Interviewer: The target is an ABM domain-containing protein from unclassified Chloroflexota: MGENNMVVVQNRITAPASMAERIEHGFGQHSNLNEQPGFVSFKLLKATQAPGVAEDEVLYIASTEWESMEAYEAWRSGDAFARAHSGGQGPMRATLEIFEVKVTR

The starting nanobody, numbered sequentially along its chain, is: DVQLVESGGGSVQAGGSLRLSCAASGKSIDDYIMGWFRQAPGKEREGVAAGPSKDDPAYYADSVKGRFTVSLDNAENTVYLQMNSLKPEDTALYYCAALDLWSILPSGGGLYYYWGQGTQVTVSS

In silico complex, binder last:
């Protein structure tokens, strides 16, 4: 049942609390991600209990699951990041973590 | 993709005001988090303001809070930056930017924006 090659890629997003509805609306919009080869699922998770979250901030995890690291890397490299190597920082911060799925039940 | 064009820059004396415009085409500004950035010669680009949206107020860098105001006109698909009480330190190339939240997922880390070409603001003492 479980896939030895599956990966979960999580973007940990910290933002001002005033941006919460915009973030949720933005990730609720349609994306061509569901059409990418090897894409499995997406979830936007909002922290309800997390140490270190400031009173005026929110923490989200945008979590994607992929059949393989190769599938994720193909999508990553094909994004026009691709879209803008411009690198400007807004009030949101995001950090990336990549996990292999070792056990599925 | 969204295309952004800034305008309204120019030269002004300290204490003066300018209003920058950012006209968007191709996509609605409602689909993005809009932001204003600036870059002085030899410096890194820095965020000035983010937003507003219909549902959220704008966010401002401490250095401009109380002096700059961001507003939007959805009918014209345009974002404005009203800059009052300008100081020589505000001299920079000002950029409008749009963040598509889906675009941050492939890279992790820093935020990606669609950018205009910038409009120059020069404040003399």
């Amino acid at each position: 049942m479980g896939e030895n090659n599956m990966v979960v890629v999580q973007n940990r997003i910290t933002a001002p609390a005033s941006m919460a509805e915009r973030i949720e609306h933005g990730f609720g919009q349609h994306s061509n991600l569901n059409e990418q080869p090897g894409f499995v699922s997406f979830k936007l998770l909002k922290a309800t209990q997390a140490p270190g979250v400031a009173e005026d901030e929110v923490l989200y995890i945008a979590s994607t699951e992929w059949e393989s690291m190769e599938a994720y890397e193909a999508w990553r490299s094909g994004d026009a990041f691709a879209r803008a190597h411009s690198g400007g920082q807004g009030p949101m911060r995001a950090t990336l973590e990549i996990f292999e799925v070792k056990v599925t039940r | 993709d969204v295309q952004l064009v800034e305008s309204g820059g120019g030269s002004v004396q300290a204490g003066g005001s300018l209003r920058l415009s950012c006209a968007a085409s191709g996509k609605s500004i409602d689909d993005y988090i809009m932001g204003w950035f600036r870059q002085a010669p030899g410096k890194e680009r820095e965020g000035v303001a983010a937003g507003p949206s219909k549902d959220d107020p704008a966010y401002y860098a401490d250095s401009v809070k109380g002096r700059f105001t961001v507003s939007l006109d959805n009918a014209e698909n345009t974002v404005y930056l009203q800059m009052n009480s300008l100081k020589p330190e505000d001299t920079a190339l000002y950029y409008c930017a749009a963040l598509d939240l889906w675009s941050i997922l492939p890279s992790g880390g820093g935020l990606y924006y669609y950018w205009g070409q910038g409009t120059q603001v020069t404040v003399s003492s």

Designer: Every structure and outcome here is a model's prediction, plausible but untested by experiment.

Interviewer: What does the binder swap I33V do?

Designer: It underperforms in silico. In CDR1, I33 rests against the target's M19 and R22, whereas the valine variant has no reliable placement. The shorter side chain may fill that space less well.

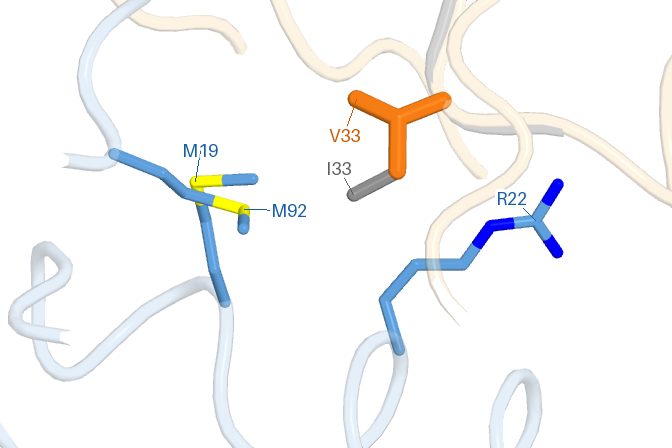
I33V laid onto the earlier pose near target M19, R22 and M92, with the old side chain gray, the new one orange and target residues blue. These views use one predicted model apiece and draw its polar contacts as dashes; the description keeps to bonds found in a majority of the models.

Interviewer: And I33K with G110S?

Designer: Predicted affinity is lower, and the binding mode becomes uncertain. Lysine could bring positive charge close to the target's R22, but CDR3's G110, which has no stable contact, changes too, so the cause is unresolved.

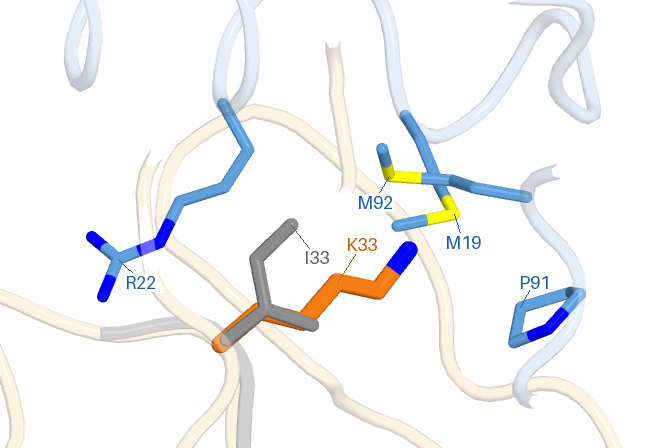
I33K laid onto the earlier pose near target M19, R22 and M92.

Interviewer: How about D56E, Y59F and L105I?

Designer: That variant is inferior by the score, with no dependable pose. In CDR2, D56 touches the target's S18 and Y59 its P91; in CDR3, L105 nestles against target N11, F27, F42 and W75. Glutamate keeps an unfavorable charge near target E21, and isoleucine's earlier branch may fit the aromatic pocket poorly.

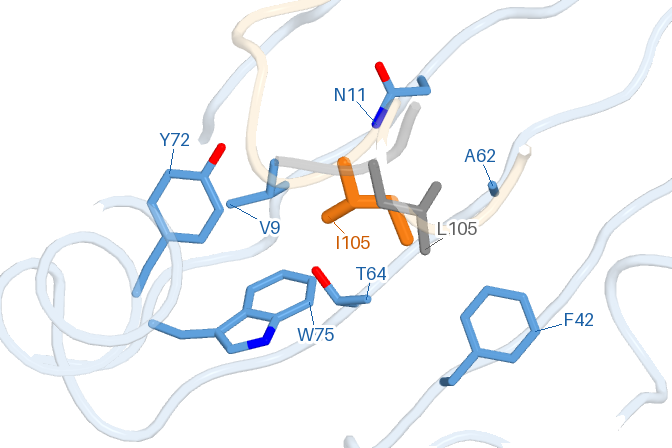
L105I among target N11, F42 and W75.

Interviewer: What about D55Y, L105A and Y112N?

Designer: Together they underperform in silico, and the model cannot place the binder convincingly. They remove an acid near the target's E21, most of the side chain in that pocket, and a ring against target F81 and A84. Their effects cannot be separated here.

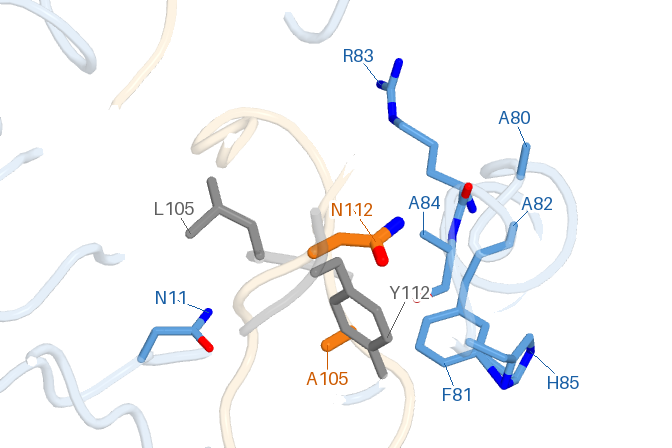
L105A and Y112N laid onto the earlier pose near target N11, F81 and A84.

Interviewer: Take D30W with I33W.

Designer: Predicted affinity falls, again without a trustworthy pose. CDR1's D30 only grazes the target's R22 and H25, while I33 sits against M19 and R22. Tryptophan may be too bulky there, although either swap could be responsible.

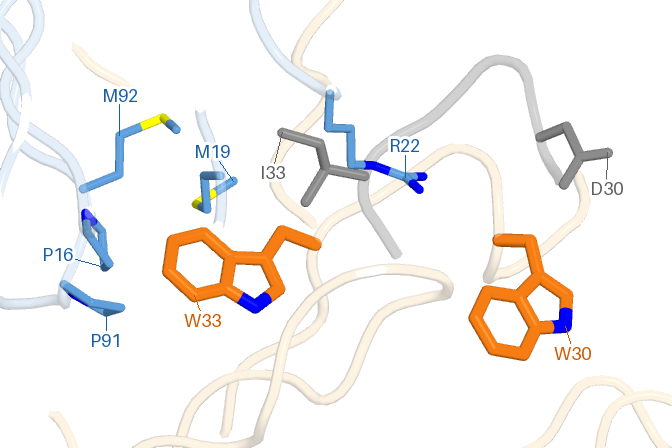
I33W and D30W near target M19, R22 and P91.

Interviewer: What happens with D56G, Y113F and Y114E?

Designer: The variant is inferior by the score, and its placement is unclear. It removes D56's side chain, the hydroxyl of the lightly engaged Y113, and CDR3's Y114, which lies against and hydrogen-bonds to the target's R83. Glutamate could pair with arginine, but no benefit shows in this combination.

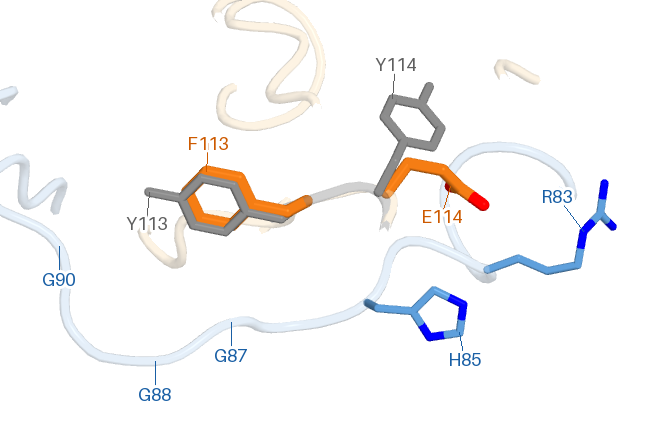
Y113F and Y114E near target R83, H85 and G87.

Interviewer: And S103D with Y114F, both in CDR3?

Designer: Predicted affinity is about unchanged. S103 has no lasting contact, whereas aspartate forms a salt bridge with the target's R83. F114 still leans on R83 but loses the hydrogen bond, so gain and loss may cancel. The starting nanobody remains the best design so far.

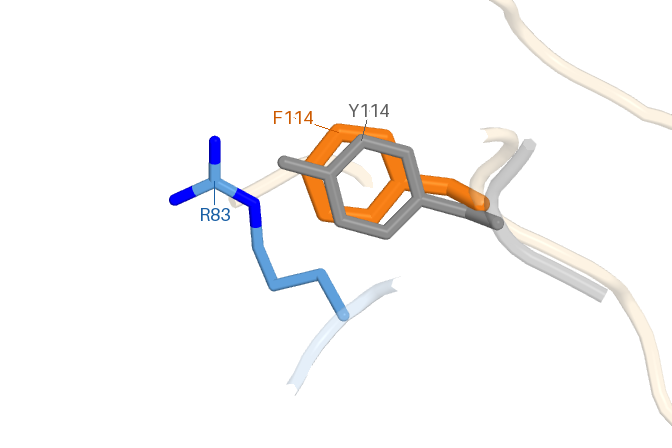
Y114F beside target R83.

Interviewer: What do D55Y, Y59W and P106G do?

Designer: They outperform in silico, giving a new best design so far. In CDR2, Y55 replaces a likely repulsion from the target's E21 with packing along E21, R22 and H25, plus a hydrogen bond to H25. W59 reaches target P16 as well as P91. In CDR3, G106 largely gives up proline's contacts with target W75, R76 and D79. The CDR2 gains plausibly outweigh that, but other contacts shift too, and no swap is isolated.

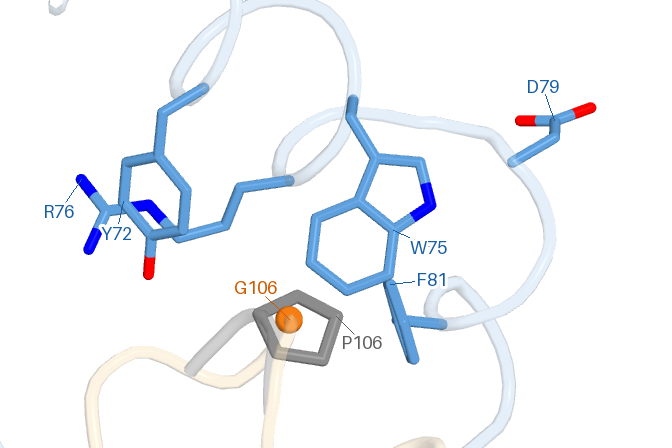
P106G near target W75, R76 and F81.

Interviewer: On that background, what does Y112N do alone?

Designer: Predicted affinity is much higher, and this becomes the best design so far. Asparagine keeps tyrosine's contacts with the target's A84 and H85 and adds a hydrogen bond to the S86 backbone. A compact amide seems well suited to this loop. Since D55Y and Y112N both appear in improved designs, suspicion for their earlier loss falls on L105A, though the background differs.

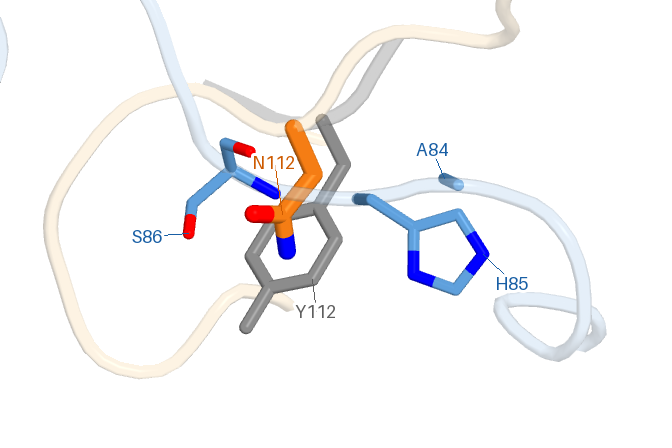
Y112N beside target A84, H85 and S86.

Interviewer: How do W59Y, W102P and I104A fare?

Designer: They underperform badly in silico, leaving no credible pose. Beforehand, W59 covers the target's P16 and P91. In CDR3, W102 touches target F27, S31 and F42 and hydrogen-bonds to the G26 backbone, while I104 meets N11 and I13. All three side chains shrink, and proline may also distort the loop.

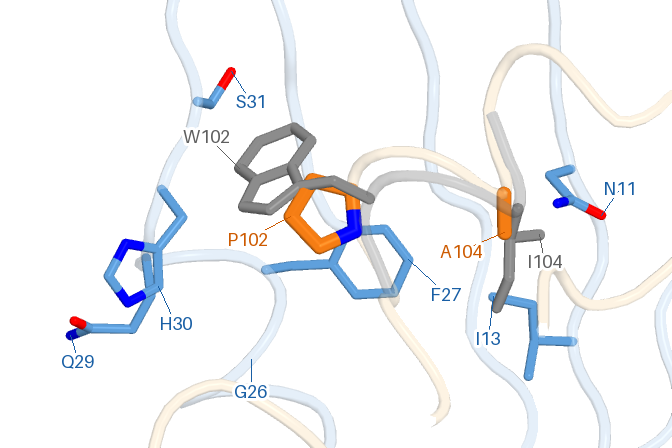
W102P and I104A near target N11, I13 and F27.

Interviewer: And D30E with W102L?

Designer: This pair is superior by the score and becomes the best design so far. E30, like D30, just brushes the target's R22. L102 retains only the F27 contact, and the binder's L105 loses target N11. The contacts do not explain the gain, but tryptophan appears dispensable at 102.

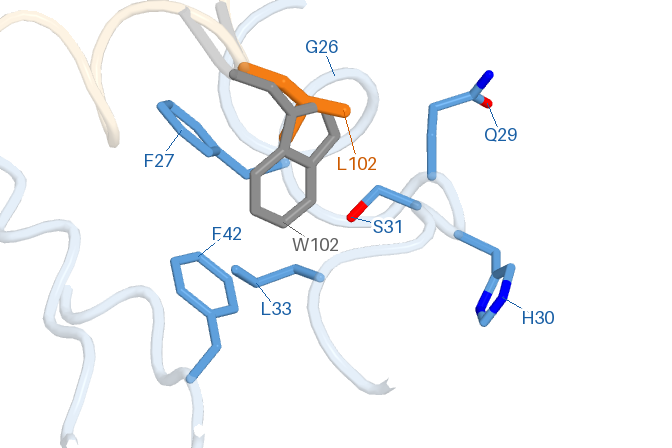
W102L near target G26, F27 and F42.

Interviewer: What about I104L and G110D?

Designer: Predicted affinity drops sharply. I104 lies against the target's N11, I13 and F27; leucine keeps only the I13 packing, with a backbone hydrogen bond to N11. By now G110 pairs backbone to backbone with target A94, whereas aspartate loses that bond and merely skims R83. Either change could loosen CDR3's hold on the target's strands.

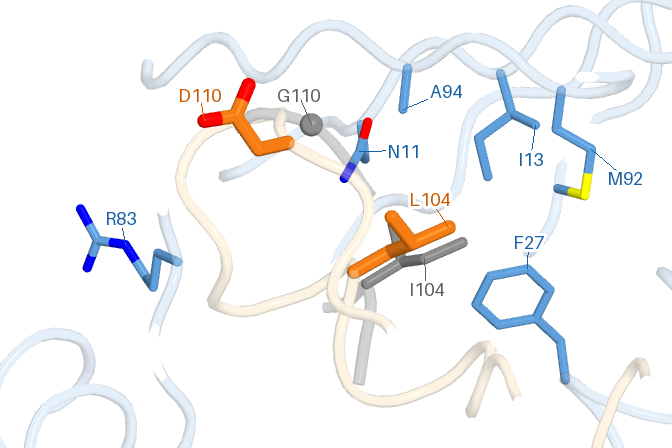
I104L and G110D near target N11, I13, R83 and A94.

Interviewer: Consider W59Y with L105F.

Designer: It is far inferior by the score, with no settled binding mode. Tyrosine may cover the target's P16 and P91 less fully, and phenylalanine may crowd the space leucine occupies among F27, F42 and W75. The starting design binds in the model with Y59, which hints at L105F without proving it.

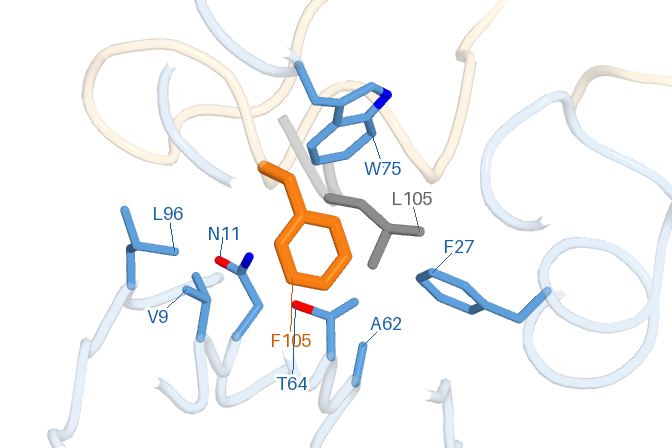
L105F among target F27, T64 and W75.

Interviewer: What does G109V do?

Designer: It underperforms by a wide margin in silico. CDR3's G109 sits lightly against the target's N11, A94 and L96. Valine makes no consistent contact, and neighboring G110 loses its bond to A94, despite new contacts elsewhere with target R22 and R93. The loop probably needs glycine's small size or backbone freedom here.

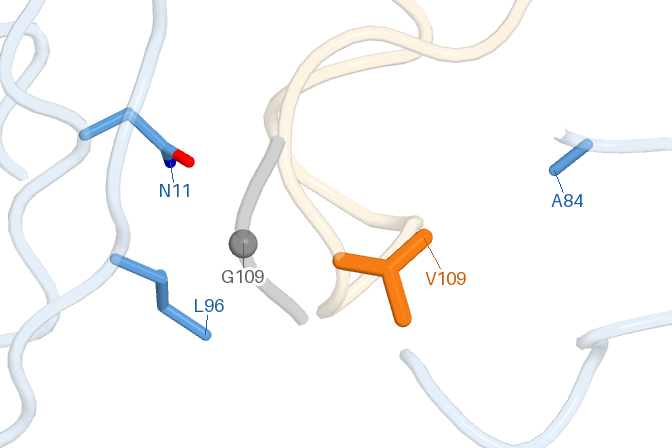
G109V near target N11, A84 and L96.

Interviewer: And L105V with S107Y?

Designer: Predicted affinity is much lower. Valine keeps the target's F27 and picks up T64 but loses F42 and W75. Y107 now leans on W75, where serine only skirted N11 and R76. The binder's L102 also slips from F27 to Q29, and I104 loses N11, suggesting a less snug CDR3.

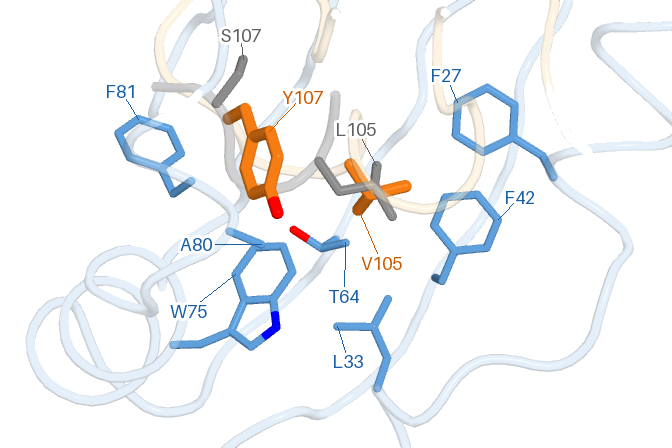
L105V and S107Y near target F27, F42, T64 and W75.

Interviewer: How does L101H fare?

Designer: The variant is inferior by the score. In CDR3, leucine covers the target's I23, G26 and F27. Histidine loses I23, and neighboring L102 loses F27. A flat, polar ring probably suits this greasy helix face less well.

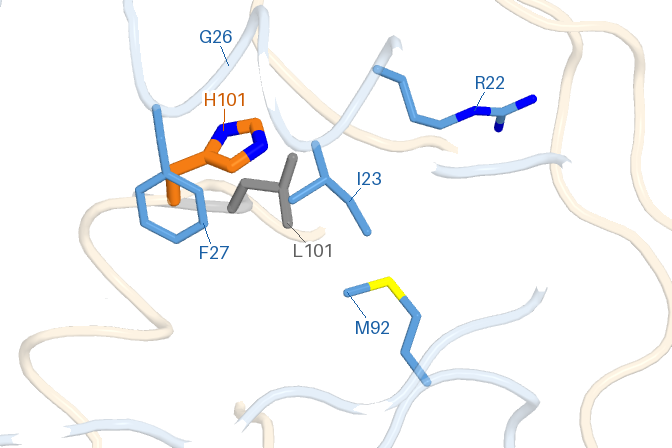
L101H near target I23, G26 and F27.

Interviewer: Which design is best overall?

Designer: The one carrying D30E, D55Y, Y59W, W102L, P106G and Y112N. It far outperforms the start in silico, although its modelled interface is only moderately confident. Its sequence is: DVQLVESGGGSVQAGGSLRLSCAASGKSIEDYIMGWFRQAPGKEREGVAAGPSKYDPAWYADSVKGRFTVSLDNAENTVYLQMNSLKPEDTALYYCAALDLLSILGSGGGLNYYWGQGTQVTVSS

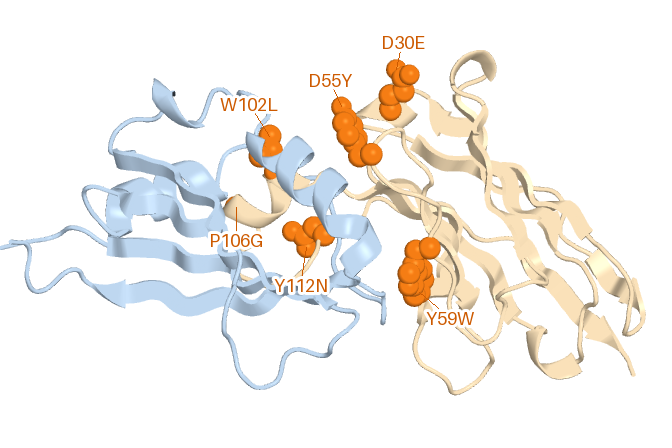
The whole final complex, with the target pale blue, the binder pale orange and side chains that differ from the start as orange spheres.

Interviewer: What does this target want from a binder?

Designer: The predictions favor aliphatic CDR3 side chains around the target's F27: leucines at 101, 102 and 105, and isoleucine at 104. L105 also reaches target F42 and W75, and every variant replacing it fares worse, though always alongside other swaps.

They favor glycines at binder positions 109 and 110, preserving the backbone bond to target A94, and asparagine at 112 for the S86 backbone. Nearby, binder Y113 pairs with the H85 backbone, and framework residues hold target Q89 and R83.

In the other loops, they favor I33 against target R22, tyrosine at 55 along E21 to H25, and tryptophan at 59 over P16 and P91, although those aromatics arrive together. The clearest things to avoid, on these predictions, are valine at 33 or 109 and histidine at 101, each detrimental on its own.